# Design review: a minibinder against a cyanobacterial ArsR regulator

The starting design is an 86-residue minibinder that lays two helices against an ArsR family transcriptional regulator from Cyanobacteriota.

Starting design: SRRERKRYFLARARRQLARALRFAENSDPEFAVRRLRFTKESMTRRFRRLMEKTKGDEGDADFVKAFNKLMAELQDALDEYERLAA

Target: MFTPIKPVQQPIPQEVTKHVAEYFSILSEPMRLKILNLLRDEERCVQDLVEATKTSQANVSKHLKVMLQAGILSRRTEGTSAYYCVEDELTFELCHLVCDRLAARIEQQAQHFRAFSVSNKPRNQASTQESDPESSS

The two are predicted to dock like this:
């Protein structure tokens, strides 16, 4: 008598949950997100990142080390310079999804606020039907 | 060197594609399409930026051919998953 093997339905190991949380904690730092954005389409050396972020080399190097050890970045050497690039593109897919959700939420709130401001009526179901990228000041 | 930078670029691009394909195999076709489109855009932008930094060194035909082969593999997979998601 064969019992069907239950596909992919396993308890998530607790150590996996911890690793997932650590990954997100790396992304929860604004300076690291700024560095990731600067590395989106090209590699950069530490000096370039220091200039672009307007912070100390020690601070930039600390953030780079964290992301390198997590596998989010990779590094190559050319002469005496180290060049960093994004290894794990998942970080940008996640940021994109989060930004899309946040932008939609902000637009819905702004549309609600505009409807209230103009008419001072109880309006509840305003949708994001107007594009507003160029009307922001 | 420029040769070493291009070799490194291709190796990383190949790893990026491999990860995207593995994700696609384990996902519903809709998510596979989304991931592969994102990967295609990312690889294209990075390639364009590298060629700008090297001033479009077109004398390296082997490098361009190798990258185009990776993009063709990606496109074939994307076409398949788009058909499955339809």
């Amino acid at each position: 008598m064969f019992t069907p093997i239950k596909p992919v339905q396993q308890p998530i190991p607790q150590e996996v949950t911890k690793h997932v949380a650590e990954y997100f904690s790396i992304l929860s730092e604004p300076m690291r997100l700024k560095i990731l954005n600067l590395l989106r389409d090209e590699e950069r050396c530490v000096q370039d990142l220091v200039e672009a972020t307007k912070t100390s080399q020690a601070n930039v190097s600390k953030h780079l080390k964290v992301m390198l050890q997590a596998g989010i970045l990779s590094r190559r050497t050319e002469g005496t310079s180290a060049y960093y690039c994004v290894e794990d593109e998942l970080t940008f897919e996640l940021c994109h999804l989060v930004c899309d959700r946040l932008a939609a939420r902000i637009e819905q709130q702004a549309q609600h606020f505009r409807a209230f401001s103009v008419s001072n009526k109880p309006r509840n179901q305003a949708s994001t039907q107007e594009s507003d990228p160029e009307s922001s000041s | 060197s420029r040769r070493e930078r291009k070799r490194y670029f291709l190796a990383r691009a190949r790893r990026q594609l491999a990860r995207a394909l593995r994700f696609a195999e384990n996902s519903d076709p809709e998510f596979a399409v989304r991931r592969l489109r994102f990967t295609k855009e990312s690889m294209t932008r990075r390639f364009r930026r590298l060629m700008e930094k090297t001033k479009g060194d077109e004398g390296d035909a082997d490098f361009v051919k190798a990258f185009n082969k990776l993009m063709a593999e990606l496109q074939d997979a994307l076409d398949e998953y788009e058909r499955l998601a339809a």

The site is largely acidic. On binder helix 1, R5 and Y8 lie against target strand residues S74, R76 and C85, while R15 and R19 form salt bridges with target E87. On helix 2, R35 pairs with target E93, F38 rests on target F92 and E93, and S42 hydrogen-bonds to target E89. Further along, R45, R46 and R49 pair with target D41, E89 and E42, respectively.

Structures and outcomes alike are computational: a score for the predicted interface, not an assay, settles each comparison. Every variant is built from the incumbent, the best design so far. Residues belong to the binder unless marked as the target's.

## 1. R34->M and S42->D

This variant scores far below the starting design. S42 hydrogen-bonds to target E89, whereas D42 puts a negative charge beside that carboxylate. Repulsion is the likely problem, although M34 also gives up a faint contact with target E93 and L97.

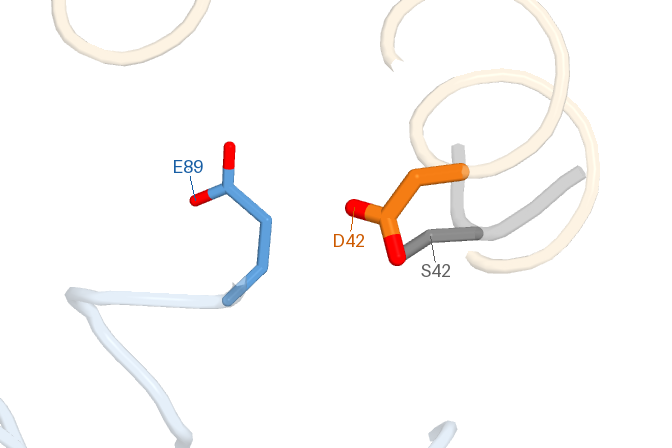
S42->D beside target E89, with the old side chain gray, the new one orange and the target blue. Dashes in these pictures mark polar contacts in a single prediction; the description keeps to bonds found in a majority of the models.

## 2. R35->H and S42->A

Together these swaps are expected to help, and the variant becomes the incumbent. H35 replaces the salt bridge to target E93 with a hydrogen bond and settles against target L90. A42 loses its predecessor's hydrogen bond and only grazes target E89. Elsewhere, F23, R34 and F38 gain contacts with target L90, E93 and H96, respectively. A closer fit along this target helix may outweigh the lost bonds, but neither swap can be credited alone.

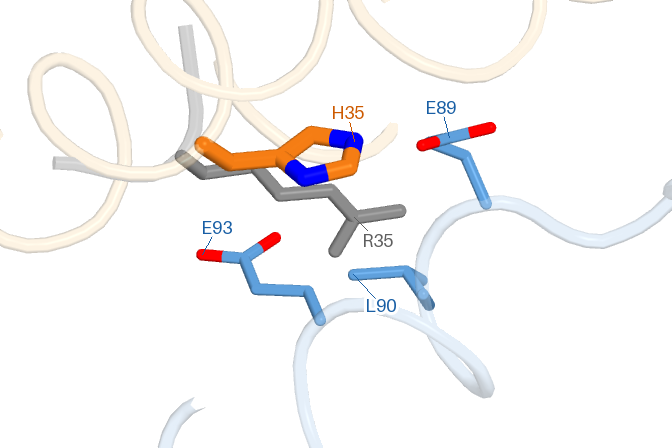
R35->H with target E89, L90 and E93.

## 3. D28->V and R46->E

The pair is expected to hurt badly. R46 bridges to target E89, bonds to the backbone of target R40 and leans on target D41. E46 keeps none of this and faces target E89 with a like charge. That reversal probably matters more than V28, a loop residue that now touches target P7.

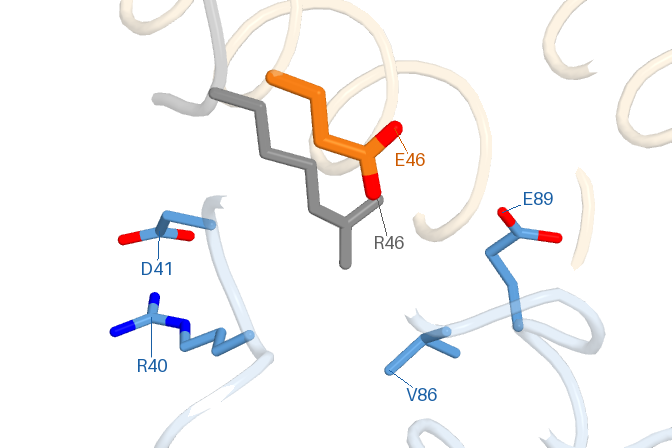
R46->E among target R40, D41, V86 and E89.

## 4. Y8->F

Y8->F scores above the incumbent and is carried forward. Removing the hydroxyl costs a hydrogen bond to target S74, but the ring stays on target R76 and C85 and adds target R75. This strand surface seems to value ring packing over that bond.

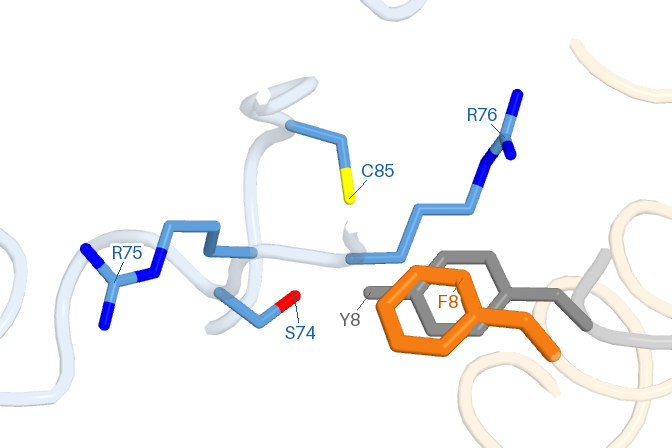
Y8->F against target S74, R75, R76 and C85.

## 5. R5->Q

The result is about level with the incumbent, so R5 stays. Arginine forms a salt bridge with target E43 but sits near the positive target R76. Glutamine hydrogen-bonds to the former and still lies against the latter, so the lost attraction and the relieved repulsion may cancel.

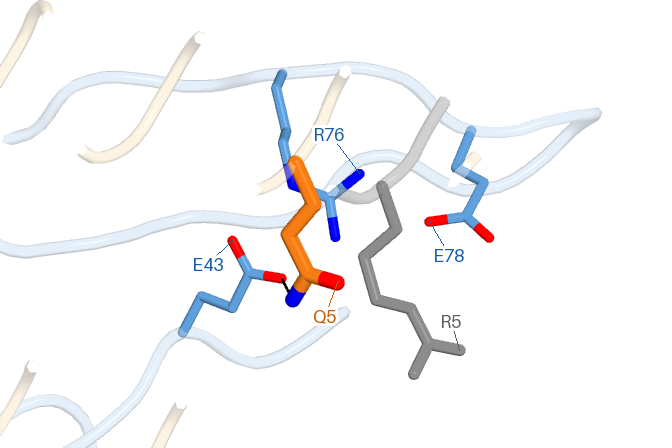
R5->Q near target E43, R76 and E78.

## 6. R15->L and F38->Y

With both swaps, the design scores far below the incumbent. L15 loses the salt bridge to target E87 and finds no lasting partner, though R12 takes up a bridge to that glutamate. Y38 keeps most of the old ring's contacts but leaves target E89. Helix 1 also loses packing on the target strands, which makes R15->L the stronger suspect.

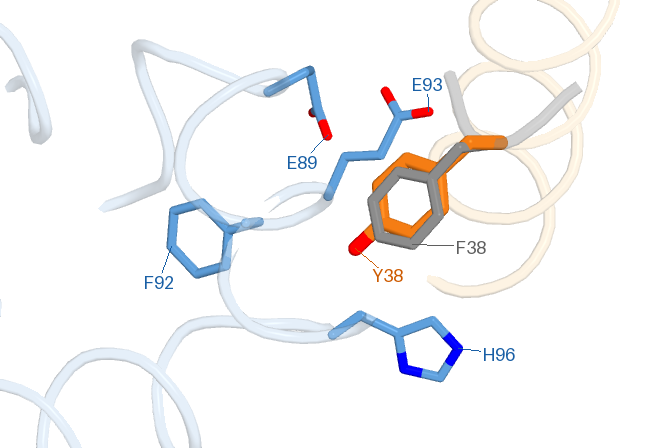
F38->Y with target E89, F92, E93 and H96.

## 7. H35->L

This single swap is expected to hurt greatly. H35 lies against target E89 and L90 and hydrogen-bonds to target E93. Leucine's side chain cannot make that bond, a plausible cause, but the variant cannot be placed reliably on the target, so its contacts offer no confirmation.

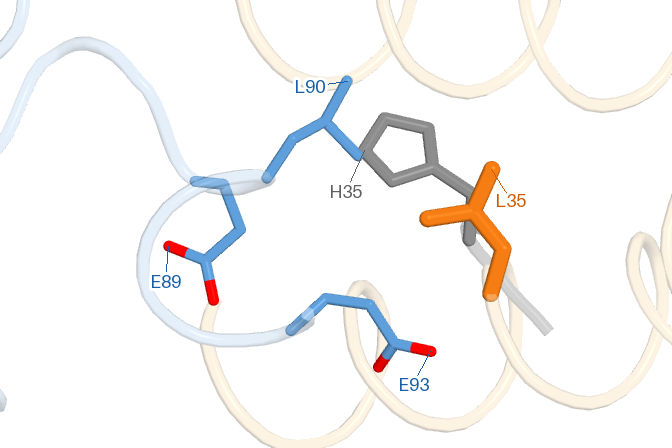
H35->L with target E89, L90 and E93.

## 8. R5->V

R5->V makes essentially no difference and is not kept. Valine still touches target R76 while dropping both the salt bridge to target E43 and the like-charge pairing. Position 5 apparently does not need a charge.

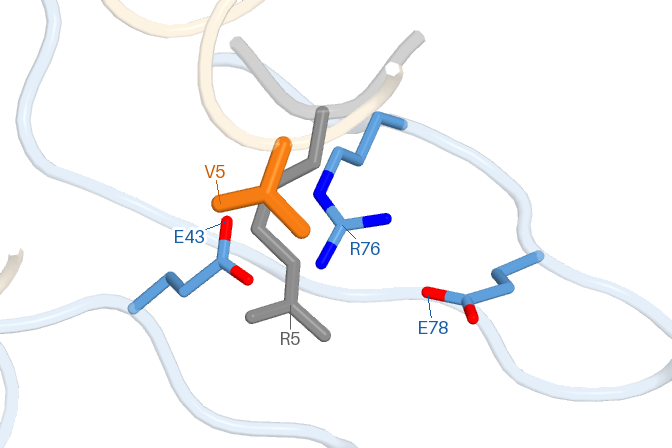
R5->V near target E43, R76 and E78.

## 9. F38->I and A42->M

The variant scores below the incumbent. F38 spans target E89, F92, E93 and H96, whereas I38 reaches only target E93. The longer M42 keeps target E89 and picks up target F92, but this does not appear to replace a broad, flat ring. Its own effect is not isolated.

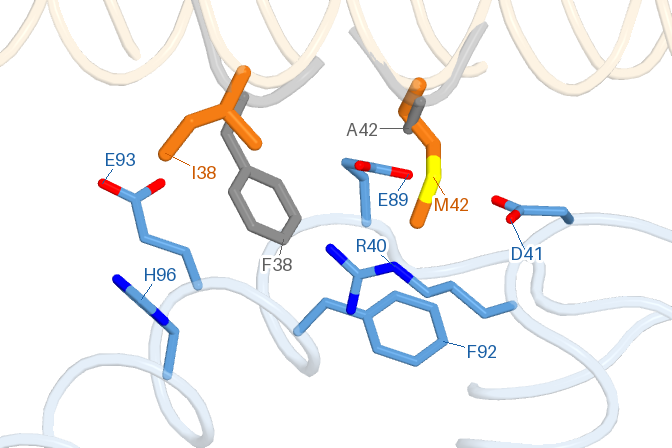
F38->I and A42->M with target residues including E89, F92, E93 and H96.

## 10. R15->I and Q16->L

These swaps are expected to hurt severely. I15 loses the salt bridge to target E87, and L16 exchanges a hydrogen bond to the backbone of target V86 for contact with target E89. Strand packing by R5 and F8 thins as well. The parallel with variant 6 suggests that R15 matters, though it changes alongside another residue both times.

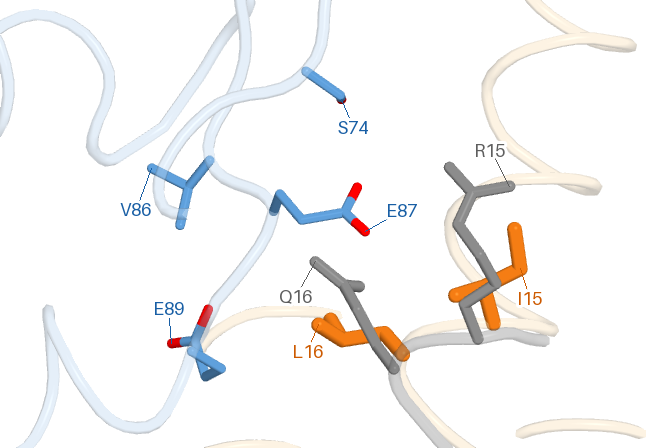
R15->I and Q16->L with target S74, V86, E87 and E89.

## 11. F23->I

F23->I roughly ties with the incumbent, which stands. Both side chains rest on target L90, so an aliphatic group seems to serve this hydrophobic contact as well as a ring.

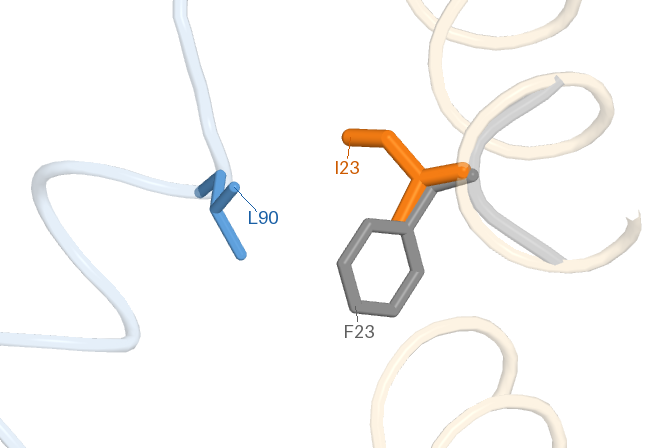
F23->I beside target L90, with the old binder laid onto the new pose.

## 12. R12->V and R49->V

This pair scores above the incumbent, and both swaps are carried forward. V12 stays on target C85 without arginine's bond to the backbone of target V86. V49 stays on target E42 without the salt bridge. Meanwhile F8 gains target S74, Q16 bonds to the backbone of target E87, and R45 settles against target D41. Shorter side chains may let their neighbors seat better, though each swap's share is unknown.

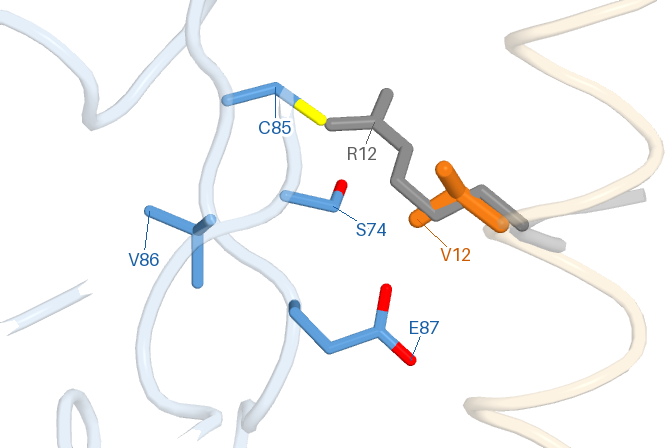
R12->V with target S74, C85, V86 and E87.

## 13. F38->H and R46->I

The combination scores far below the new incumbent. The prediction yields no dependable placement, so only the old contacts offer clues. Isoleucine cannot reproduce R46's bonds to target E89 and the target R40 backbone, and histidine offers a smaller, more polar ring to target F92. Either or both could be responsible.

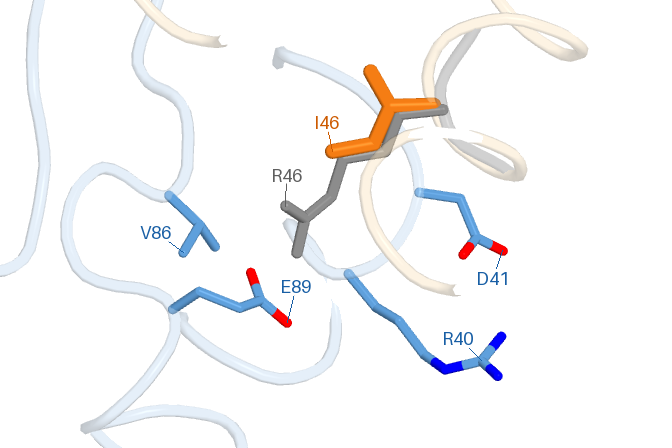
R46->I with target R40, D41, V86 and E89, the variant laid onto the earlier design's pose.

## 14. R46->Y

On its own, R46->Y is expected to hurt badly. Tyrosine is well engaged, bonding to the backbone of target L39, E42 and V86 and lying along the target loop from R40 to E42. However, the salt bridge to target E89 disappears, and F38 loses contact with that residue too. Neutral contacts seem a poor substitute for a positive charge in this acidic spot.

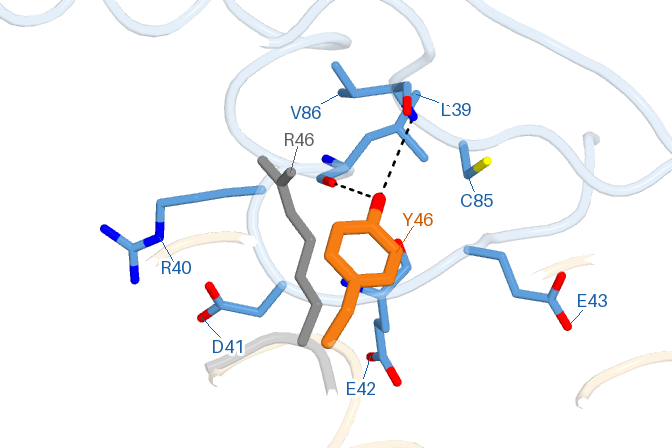
R46->Y among target L39, R40, D41, E42, E43, C85 and V86.

## 15. R19->K and F38->Y

The variant scores about the same as the incumbent, and neither swap is kept. K19 preserves the salt bridge to target E87, though not arginine's packing or backbone bond. Y38 retains the ring's contacts and adds a bond to the backbone of target F92. Unless the swaps offset each other, both are tolerated, which points further toward R15->L as the trouble in variant 6.

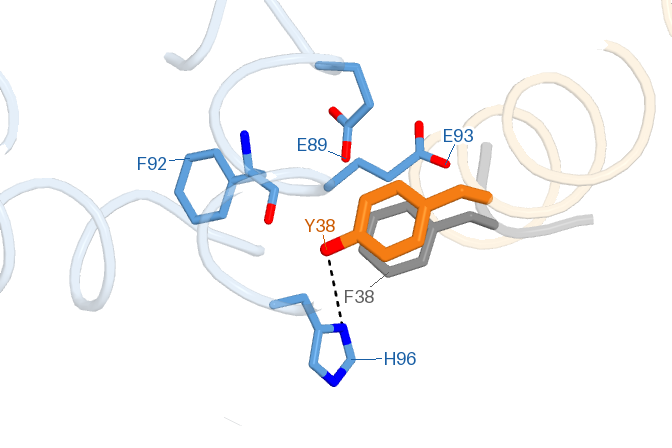
F38->Y against target E89, F92, E93 and H96.

## 16. F8->V and R19->D

These swaps put the score far below the incumbent's. Where F8 covers target S74, R75, R76 and C85, V8 touches only target R76. D19 turns a salt bridge with target E87 into a meeting of like charges. Lost packing and repulsion could both contribute.

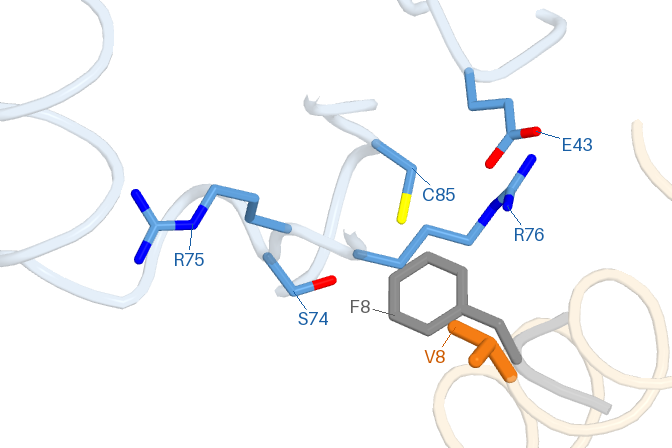
F8->V with target E43, S74, R75, R76 and C85.

## 17. F8->W and H35->R

This pair is expected to hurt, so the incumbent stays. W8 holds target S74, R75 and R76 but loses target C85. R35 only brushes target L90 and E93, without histidine's hydrogen bond, and F23 comes off target L90. The larger side chains may fit less well, but their effects cannot be separated.

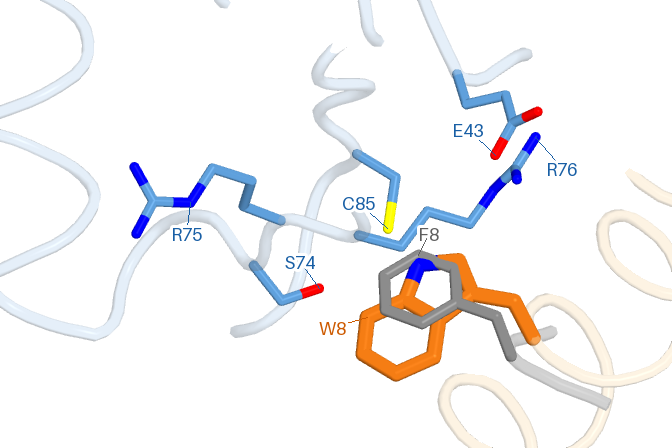
F8->W with target E43, S74, R75, R76 and C85.

## The final design

The best design is variant 12, which carries Y8->F, R12->V, R35->H, S42->A and R49->V. It scores far above the start, and its interface is predicted with confidence.

Final sequence: SRRERKRFFLAVARRQLARALRFAENSDPEFAVRHLRFTKEAMTRRFRVLMEKTKGDEGDADFVKAFNKLMAELQDALDEYERLAA

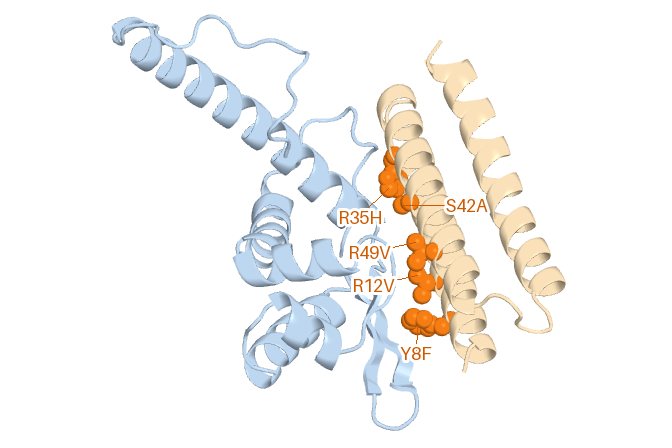
The final complex, with the target pale blue, the binder pale orange and side chains that differ from the start as orange spheres.

## What this target wants

The predictions favor positive charge aimed at target E87 and E89. R46 has the clearest support, since every variant that replaces it scores far lower, including a single swap. R15 and R19 both pair with target E87, and lysine appears acceptable at 19, although the evidence for these positions comes from paired swaps.

They also favor well-fitted rings: phenylalanine at 8 on the target strands, phenylalanine or tyrosine at 38 across target F92 and H96, and histidine at 35, which combines packing on target L90 with a hydrogen bond to target E93. Small side chains suit 12, 42 and 49 in the combinations tried. Position 5 accepts glutamine or valine, and 23 accepts isoleucine.

The modelled results argue against acidic residues at 19, 42 and 46, aliphatic residues at 15, leucine at 35, and branched aliphatic replacements for the rings at 8 and 38.